Substitutions in a minibinder against Stage 0 sporulation protein A homolog

The target was Stage 0 sporulation protein A homolog.

Target sequence: MKILVVDDSNFVRSLVGKTLQINIPALELLMANNGVEGYNLYCTEKPDLIVMDLLMPEMNGWELIKKIREVDLNIKIIVLSADIQKATRDEIEQFGIIAFIHKPFNKEKAAQLINIVKEESGA

Starting binder sequence: MHLSKELRKILKKFALEMYFDQHPEYREKYENNPTEEILEKALEELLKEHPEEVEAFKELWEAENQ

A model of the two together, with the target as the first chain:
């Protein structure tokens, strides 16, 4: 399973990546530090699932989601963001986001992410 | 929060990058040769801004190093 993690915080991105790598067998992990790099890796590497932040410079997470959904309705998208007040039911349904996980990325949120990823991998 | 010597060293690397984003005037001078004072201040800021993520990182690190 190939997962792309997009977050502009090196610390949070590394924490999320390490959480996934330890708990998901046979994981191929890709990392991007902004939406532009995230989109480029999506295009070249064709990941099965994206975990992304919304609050990023240059290309924010909503812009990234819109750009991907213009060409791909199937890729699984999980949002991990501190921006609680921006995510509405309509936006989640419109863009087909499978989960919205609120920062801080603590132990409980890490368990939530792991469970969702395991479900989506066909286990 | 208790942090082992090894864990503090790892966290200081992450903290330093964040610190220079918040204090860009220090980046050119200290990026390649940070003083211990700068490293400790950076770590303090990381712990203040991301306390729950640091705890999660600590738990993962400790599980791997047992």
């Amino acid at each position: 399973m190939k997962i792309l993690v997009v977050d502009d915080s090196n610390f949070v991105r590394s924490l999320v990546g390490k959480t996934l790598q330890i708990n998901i067998p046979a994981l191929e992990l890709l990392m991007a530090n902004n939406g532009v790099e995230g989109y480029n890796l999506y295009c070249t590497e064709k990941p099965d699932l994206i975990v992304m932040d919304l609050l990023m410079p240059e290309m924010n997470g909503w812009e990234l989601i819109k750009k991907i959904r213009e060409v791909d309705l199937n890729i699984k998208i999980i949002v991990l963001s501190a921006d609680i007040q921006k995510a509405t039911r309509d936006e989640i349904e419109q863009f087909g986001i499978i989960a919205f996980i609120h920062k801080p990325f603590n132990k409980e949120k890490a368990a939530q992410l792991i469970n969702i990823v395991k479900e989506e991998s066909g286990a | 929060m208790h942090l082992s010597k090894e864990l503090r060293k790892i966290l200081k690397k992450f903290a330093l990058e964040m610190y220079f984003d918040q204090h860009p005037e220090y980046r050119e001078k200290y990026e390649n040769n940070p003083t211990e004072e700068i490293l400790e201040k950076a770590l303090e800021e990381l712990l203040k801004e991301h306390p729950e993520e640091v705890e999660a990182f600590k738990e993962l690190w400790e599980a791997e190093n047992q």

Every structure and outcome described here was predicted by computation, with nothing measured in a laboratory.

The first design introduced E17D+E59Q into the starting binder, which served as the template, and scored about level with it. In the binder's first helix, Glu17 had hydrogen-bonded to target Asn10, which the shorter Asp17 only grazed. In the fourth helix, Glu59 had formed a salt bridge with target Lys107, which the neutral Gln59 scarcely reached. Neither polar contact appeared essential, and the template was retained.

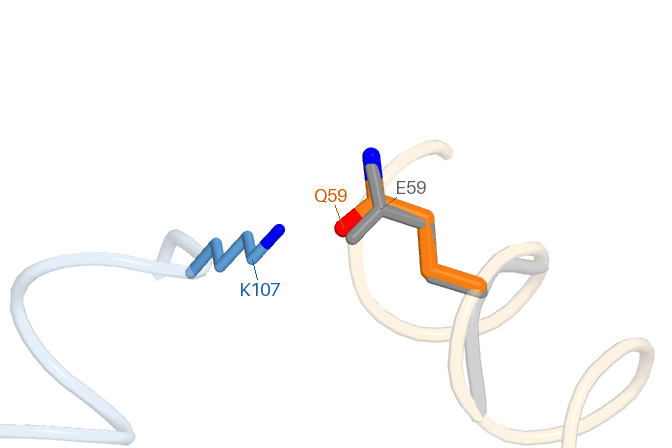
E59Q near target Lys107, with the old side chain gray, the new one orange and target residues blue. Each close-up shows one of several predicted models, with close polar atoms joined by dashes; the description keeps to bonds found in a majority of the models.

The substitution M18D was predicted to stabilize the complex. Met18, in the binder's first helix, had made no consistent contact with the target. Asp18 hydrogen-bonded to target Ser9 and to the backbone of Asn10 and Phe11, at the start of a target helix. Backbone NH groups at such a site lack partners within the helix, so a short carboxylate probably helped by capping them. Binder His50 also gained contact with target Val12, while binder Phe14 left target Asn10. This design became the template.

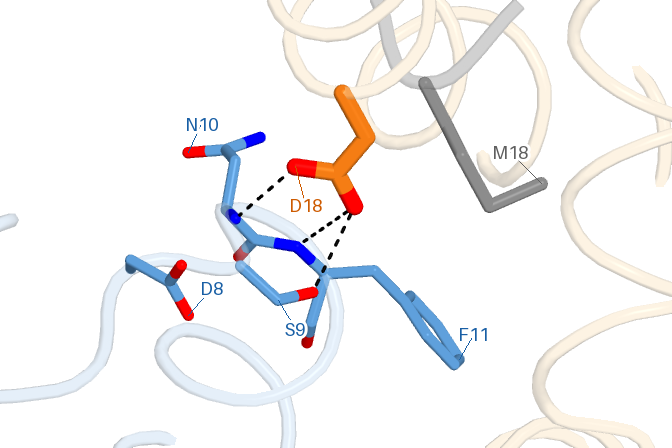
M18D beside target Asp8, Ser9, Asn10 and Phe11.

With Q22K, predicted affinity was essentially unchanged. Neither glutamine nor lysine at this position in the binder's first helix engaged the target steadily, so the added charge had no evident partner. Binder Asp18 picked up a further hydrogen bond to target Asn10, but the template stayed as it was.

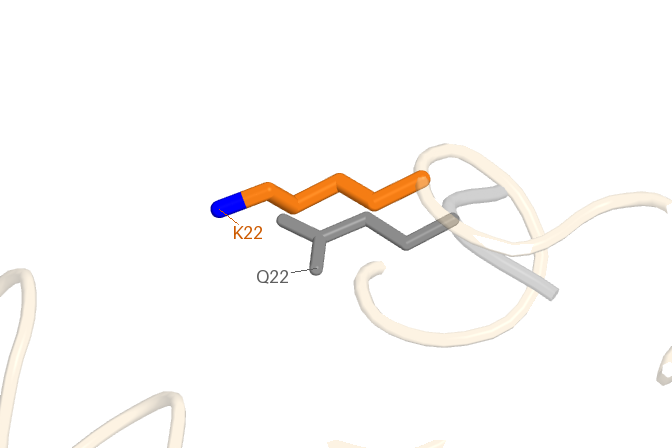
Q22K, with no target residue near enough to be drawn.

The predicted effect of F57Y was neutral. Phe57, in the binder's fourth helix, lay against target Phe11 and Leu15. Tyrosine preserved these hydrophobic contacts and extended to target Lys18. The site evidently had room for the hydroxyl group but gained little from it, and the substitution was not adopted here.

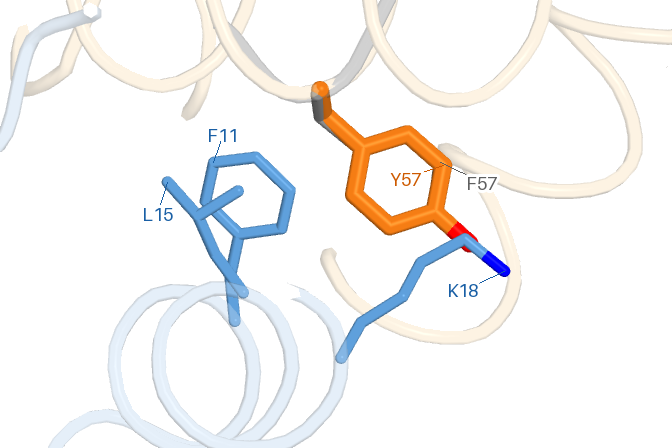
F57Y with target Phe11, Leu15 and Lys18.

F20L+A56V scored above the template. Binder position 20, in the first helix, had no lasting target contact before or after. In the fourth helix, Ala56 had touched target Leu15 and Asn106, and the larger Val56 reached Lys107 as well. Binder Asp18 and Asp21 gained hydrogen bonds to target Asn10, and binder Glu52 settled against target Asn106. Valine may have filled the interface better, although its contribution could not be separated from that of Leu20. Both were carried forward.

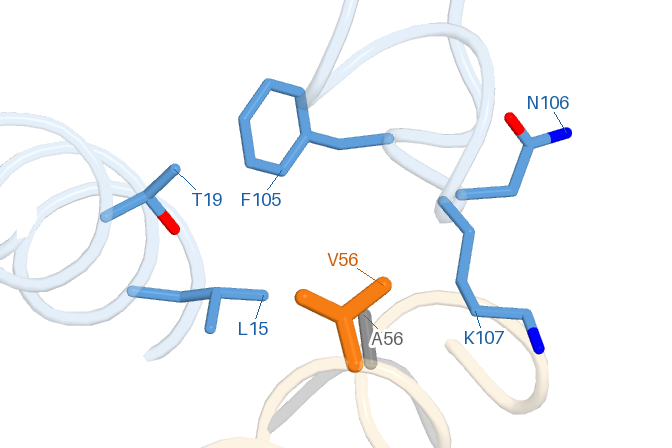
A56V among target Leu15, Thr19, Phe105, Asn106 and Lys107.

L11N was strongly disfavored by the calculation, which no longer placed the binder reliably on the target. Leu11, in the binder's first helix, had been one of several side chains surrounding target Phe11. Asparagine is similar in size but polar, and burying its amide beside an aromatic ring was probably costly. The template kept its leucine.

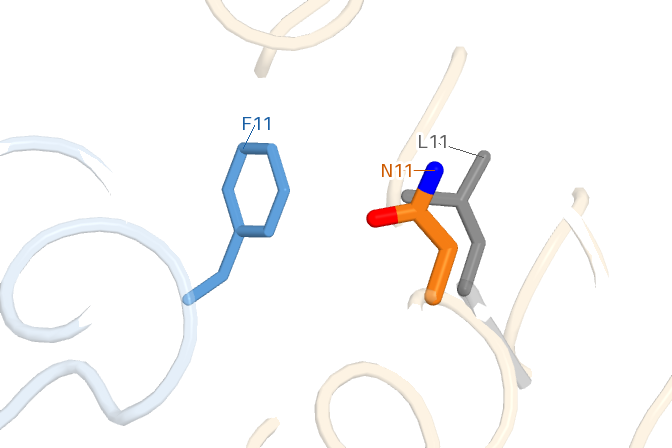
L11N next to target Phe11.

For A15G+K29I+E53D, predicted affinity was much lower, and no dependable binding arrangement emerged. Binder Ala15 and Lys29, in the first and second helices, had made no regular target contacts. Glu53, in the fourth, had lain against target Phe11, Leu15, Pro104 and Phe105 and hydrogen-bonded to the Phe105 backbone. Shortening it may have strained that fit, and glycine may have loosened the first helix, but the three effects were confounded. None was kept.

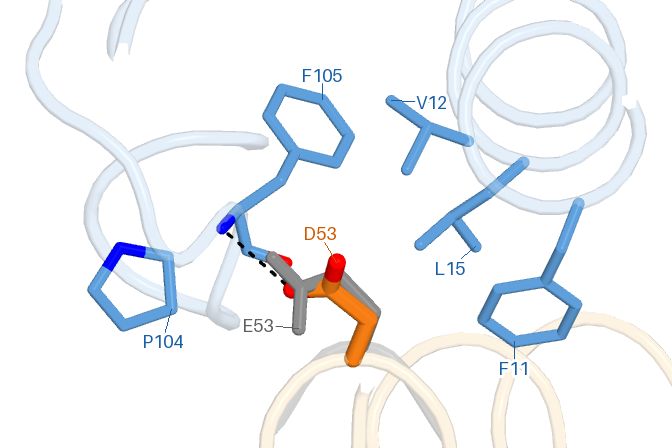
E53D with target Phe11, Val12, Leu15, Pro104 and Phe105.

The combination E53V+V54I+E59Q scored far below the template and left the binder's position uncertain. All three sites lay in its fourth helix. Valine at 53 could not form the side-chain hydrogen bond to the backbone of target Phe105, isoleucine enlarged a residue that touched target Phe11, and glutamine removed the charge paired with target Lys107. Since E59Q had been tolerated in an earlier combination, positions 53 and 54 were the likelier causes. The design was set aside.

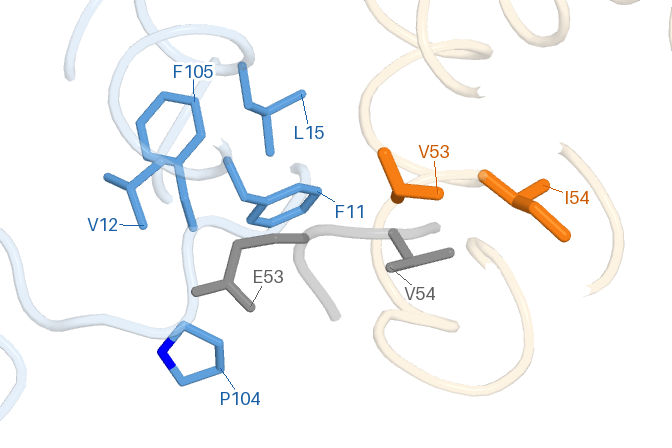
E53V+V54I near target Phe11, Val12, Leu15, Pro104 and Phe105.

L46V was predicted to destabilize the complex. Leu46, in the binder's third helix, rested against target Phe11. Valine still touched the ring, but the hydrogen bond from binder Asp21 to target Asn10 disappeared. The shorter, β-branched side chain may have fitted less snugly and suited the helix less well, although the contacts did not settle this. Leucine was retained.

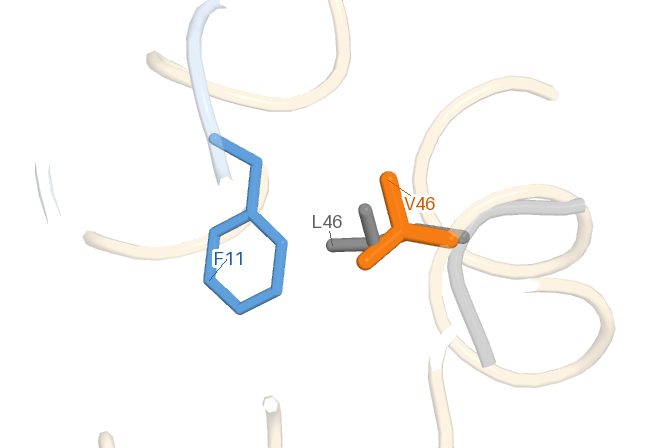
L46V beside target Phe11.

The predicted effect of E53I was strongly negative, with no trustworthy placement of the binder. This substitution isolated binder position 53. Although target Phe11, Leu15, Pro104 and Phe105 offered nonpolar surroundings, isoleucine could not replace glutamate among them. The likely explanation was that glutamate did two jobs, laying its methylene groups against these residues while its carboxylate bonded to the Phe105 backbone. The template was unchanged.

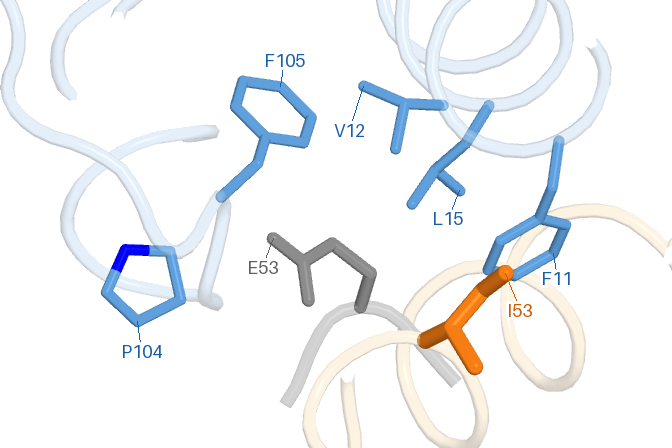
E53I laid onto the earlier design's pose, with target Phe11, Val12, Leu15, Pro104 and Phe105.

D18S+E64I scored below the template and was dropped. Binder Ser18 merely brushed target Phe11, without the hydrogen bonds that aspartate had made to target Ser9, Asn10 and Phe11. Near the end of the fourth helix, Ile64 exchanged a salt bridge with target Lys18 for a nonpolar contact with target Ile22. Binder Asp21 and His50 also lost their links to target Asn10 and Val12, respectively. The result was consistent with a capping role for Asp18, though either substitution could have contributed.

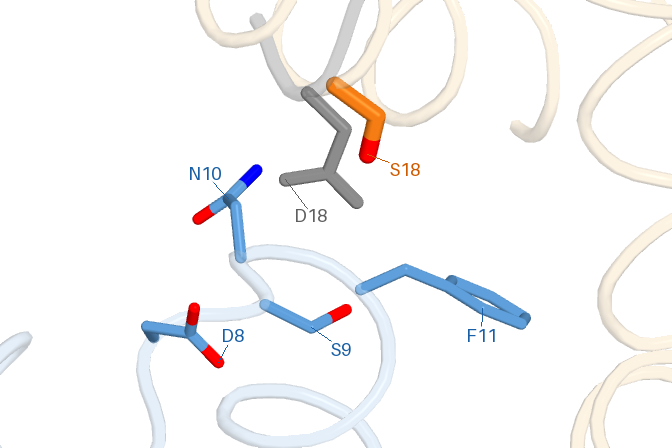
D18S with target Asp8, Ser9, Asn10 and Phe11.

E17L+F57W left predicted affinity about where it was. Binder Leu17 touched target Asn10, as glutamate had. The larger ring of binder Trp57 kept target Phe11 and Leu15 and added Ser14 and Lys18. Binder Glu64 gained contact with target Ile22, while binder His50 lost target Val12. Position 57 thus seemed to accept several aromatic residues, but broader contact brought no net advantage, and the template stood.

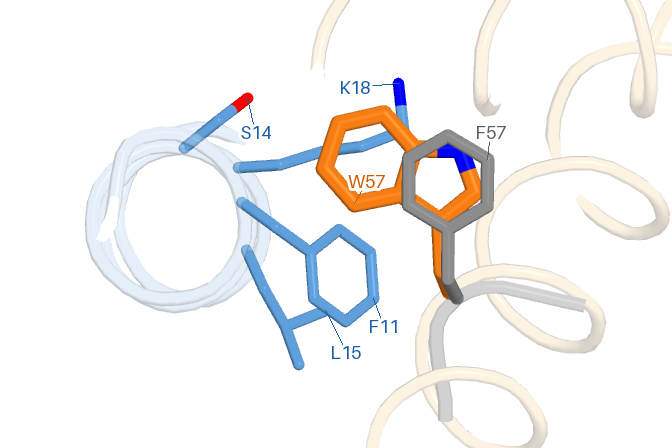
F57W against target Phe11, Ser14, Leu15 and Lys18.

L46F+V54W was predicted to destabilize the complex severely. Both binder positions bordered target Phe11. Phe46 still touched it, but Trp54 hardly did, and binder Leu11 lost contact with it. Binder Asp18 also separated from target Ser9, although binder Phe14 regained target Asn10. Together, the two bulky rings probably overfilled the pocket around target Phe11 and disturbed its neighbors. Neither was adopted.

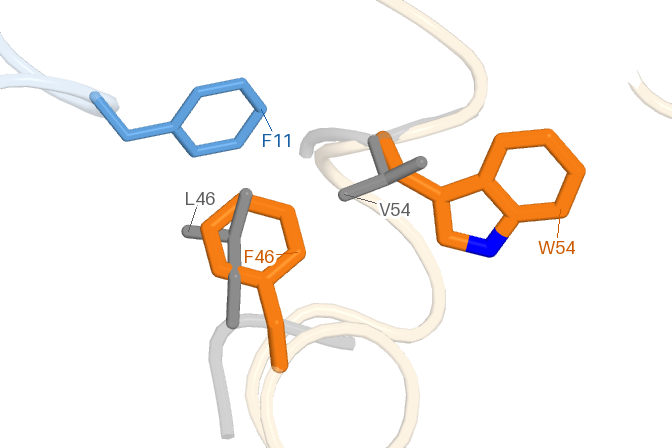
L46F+V54W around target Phe11.

The design E49Q+E52Q+F57Y was favored by the calculation. Binder position 49, in the third helix, stayed out of steady contact with the target. Gln52, in the fourth, kept the glutamate's contacts with target Pro104 and Asn106, including the hydrogen bond to Asn106. Tyr57 again added target Lys18. Because F57Y alone had been neutral on an earlier template, removing two negative charges may have mattered, but the contacts did not explain the gain. All three substitutions entered the template.

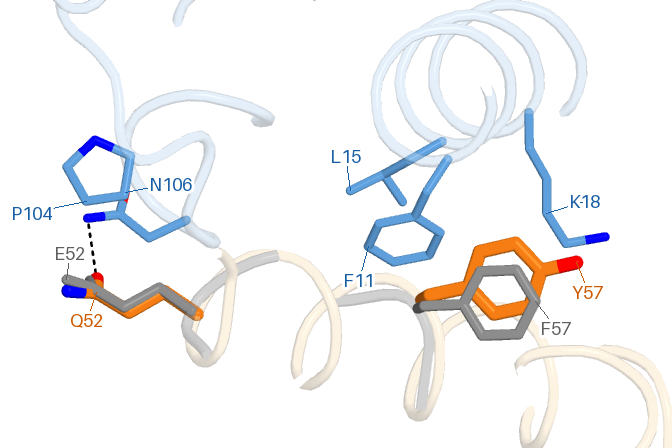
E52Q+F57Y with target Phe11, Leu15, Lys18, Pro104 and Asn106.

V56Y scored about the same as the new template. Binder Val56 had touched target Leu15 and Asn106, whereas tyrosine also reached Phe105, Lys107 and Ala110 and hydrogen-bonded to Thr19. Meanwhile, binder Gln52 fitted less closely against target Asn106, binder Tyr57 lost target Lys18, and binder Leu60 lost target Thr19. The ring's gains appeared to be offset by its neighbors' losses, so valine remained.

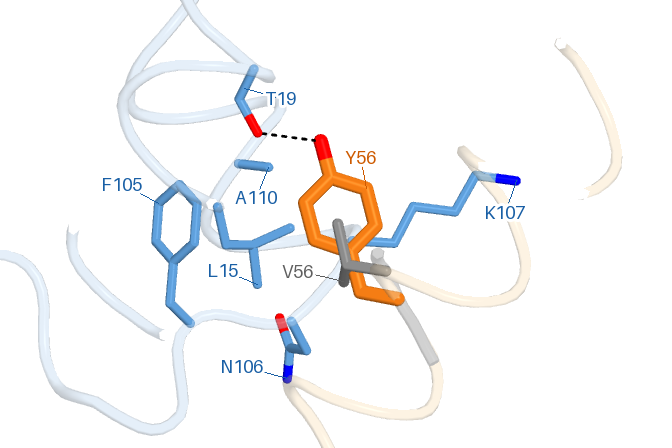
V56Y among target Leu15, Thr19, Phe105, Asn106, Lys107 and Ala110.

With E53D alone, predicted affinity was lower. Binder Asp53 preserved the hydrogen bond to the backbone of target Phe105 and the contacts with Phe11 and Leu15, but no longer reached Pro104. Binder His50 also lost target Val12. The loss was milder than that seen earlier with isoleucine, suggesting that the carboxylate sustained the binding arrangement while glutamate's extra methylene improved the fit. Glu53 was kept.

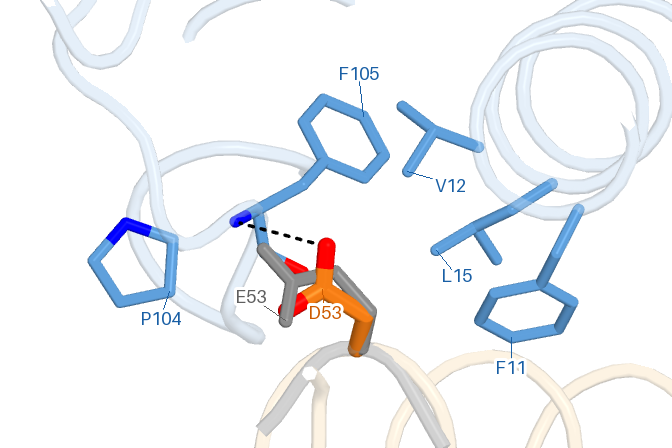
E53D beside target Phe11, Val12, Leu15, Pro104 and Phe105.

V56P had a large negative predicted effect. Binder Pro56 still touched target Leu15 and Asn106, and the only contact lost was the close fit of binder Gln52 against target Asn106. So small a change hardly accounted for the outcome. Proline lacks the backbone NH needed for helical hydrogen bonding, and it probably disturbed the fourth helix, which supplied much of the interface. It was not carried forward.

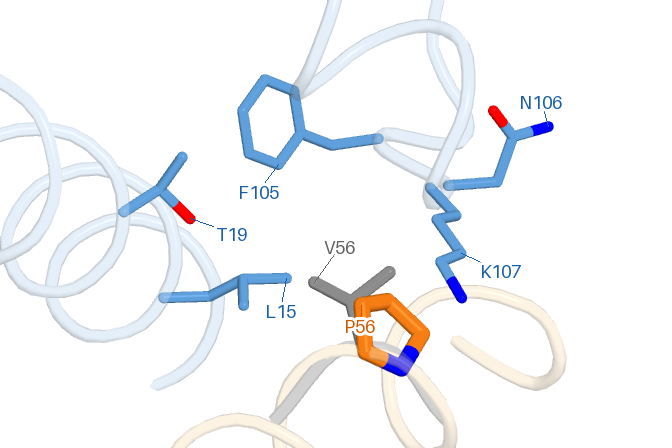
V56P near target Leu15, Thr19, Phe105, Asn106 and Lys107.

D18M+Q52L+E64P scored far below the template. Restoring methionine at binder position 18 removed the hydrogen bonds to target Ser9, Asn10 and Phe11. Binder Leu52 stayed against target Pro104 and Asn106 but could not hydrogen-bond, and binder Pro64 gave up the salt bridge to target Lys18. Binder His50 lost target Val12, while binder Glu17 regained a hydrogen bond to target Asn10. Reversing M18D probably explained part of the decline, though the individual shares were unknown. The template was retained.

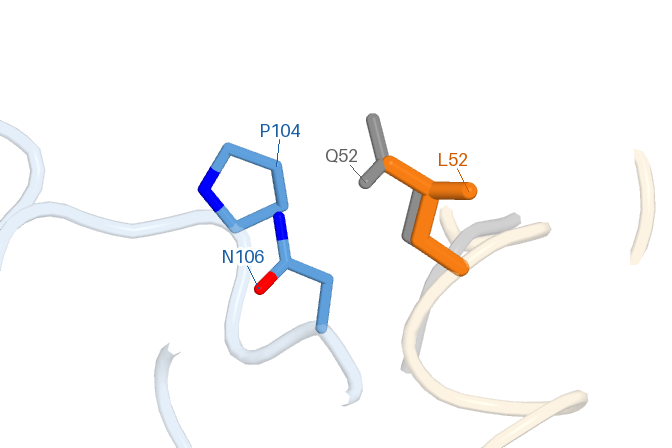
Q52L with target Pro104 and Asn106.

The best design overall therefore carried M18D+F20L+E49Q+E52Q+A56V+F57Y. It scored far above the starting binder, and its interface was predicted with confidence.

Final binder sequence: MHLSKELRKILKKFALEDYLDQHPEYREKYENNPTEEILEKALEELLKQHPQEVEVYKELWEAENQ

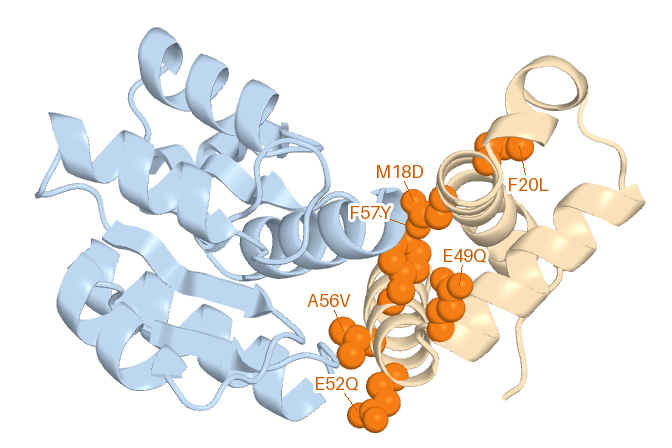
The whole final complex, with the target pale blue, the binder pale orange and side chains that differ from the start shown as orange spheres.

Taken together, the predictions favored a close-fitting pocket for target Phe11, formed by binder Leu11, Phe14, Leu46, His50, Glu53, Val54 and Tyr57, together with two carboxylates bonded to the target backbone. Glutamate at binder position 53 had the reach and chemistry to engage target Phe105, while aspartate at 18 suited the start of the target helix at Asn10 and Phe11. Around target Leu15, the calculation accepted phenylalanine, tyrosine or tryptophan at binder position 57 and valine or tyrosine at 56. At the margins, the best design used Gln52 to hydrogen-bond to target Asn106, Leu60 to cover target Lys18, Thr19 and Ile22, and Glu59 and Glu64 to pair with target Lys107 and Lys18, although the Glu59 salt bridge appeared dispensable.

The predictions disfavored a polar residue at binder position 11, a smaller one at 46, large aromatics at 46 and 54 together, a shorter or nonpolar residue at 53, loss of Asp18, and proline within the fourth helix. Fit around target Phe11 and well-placed backbone hydrogen bonds appeared to matter more than added contact alone.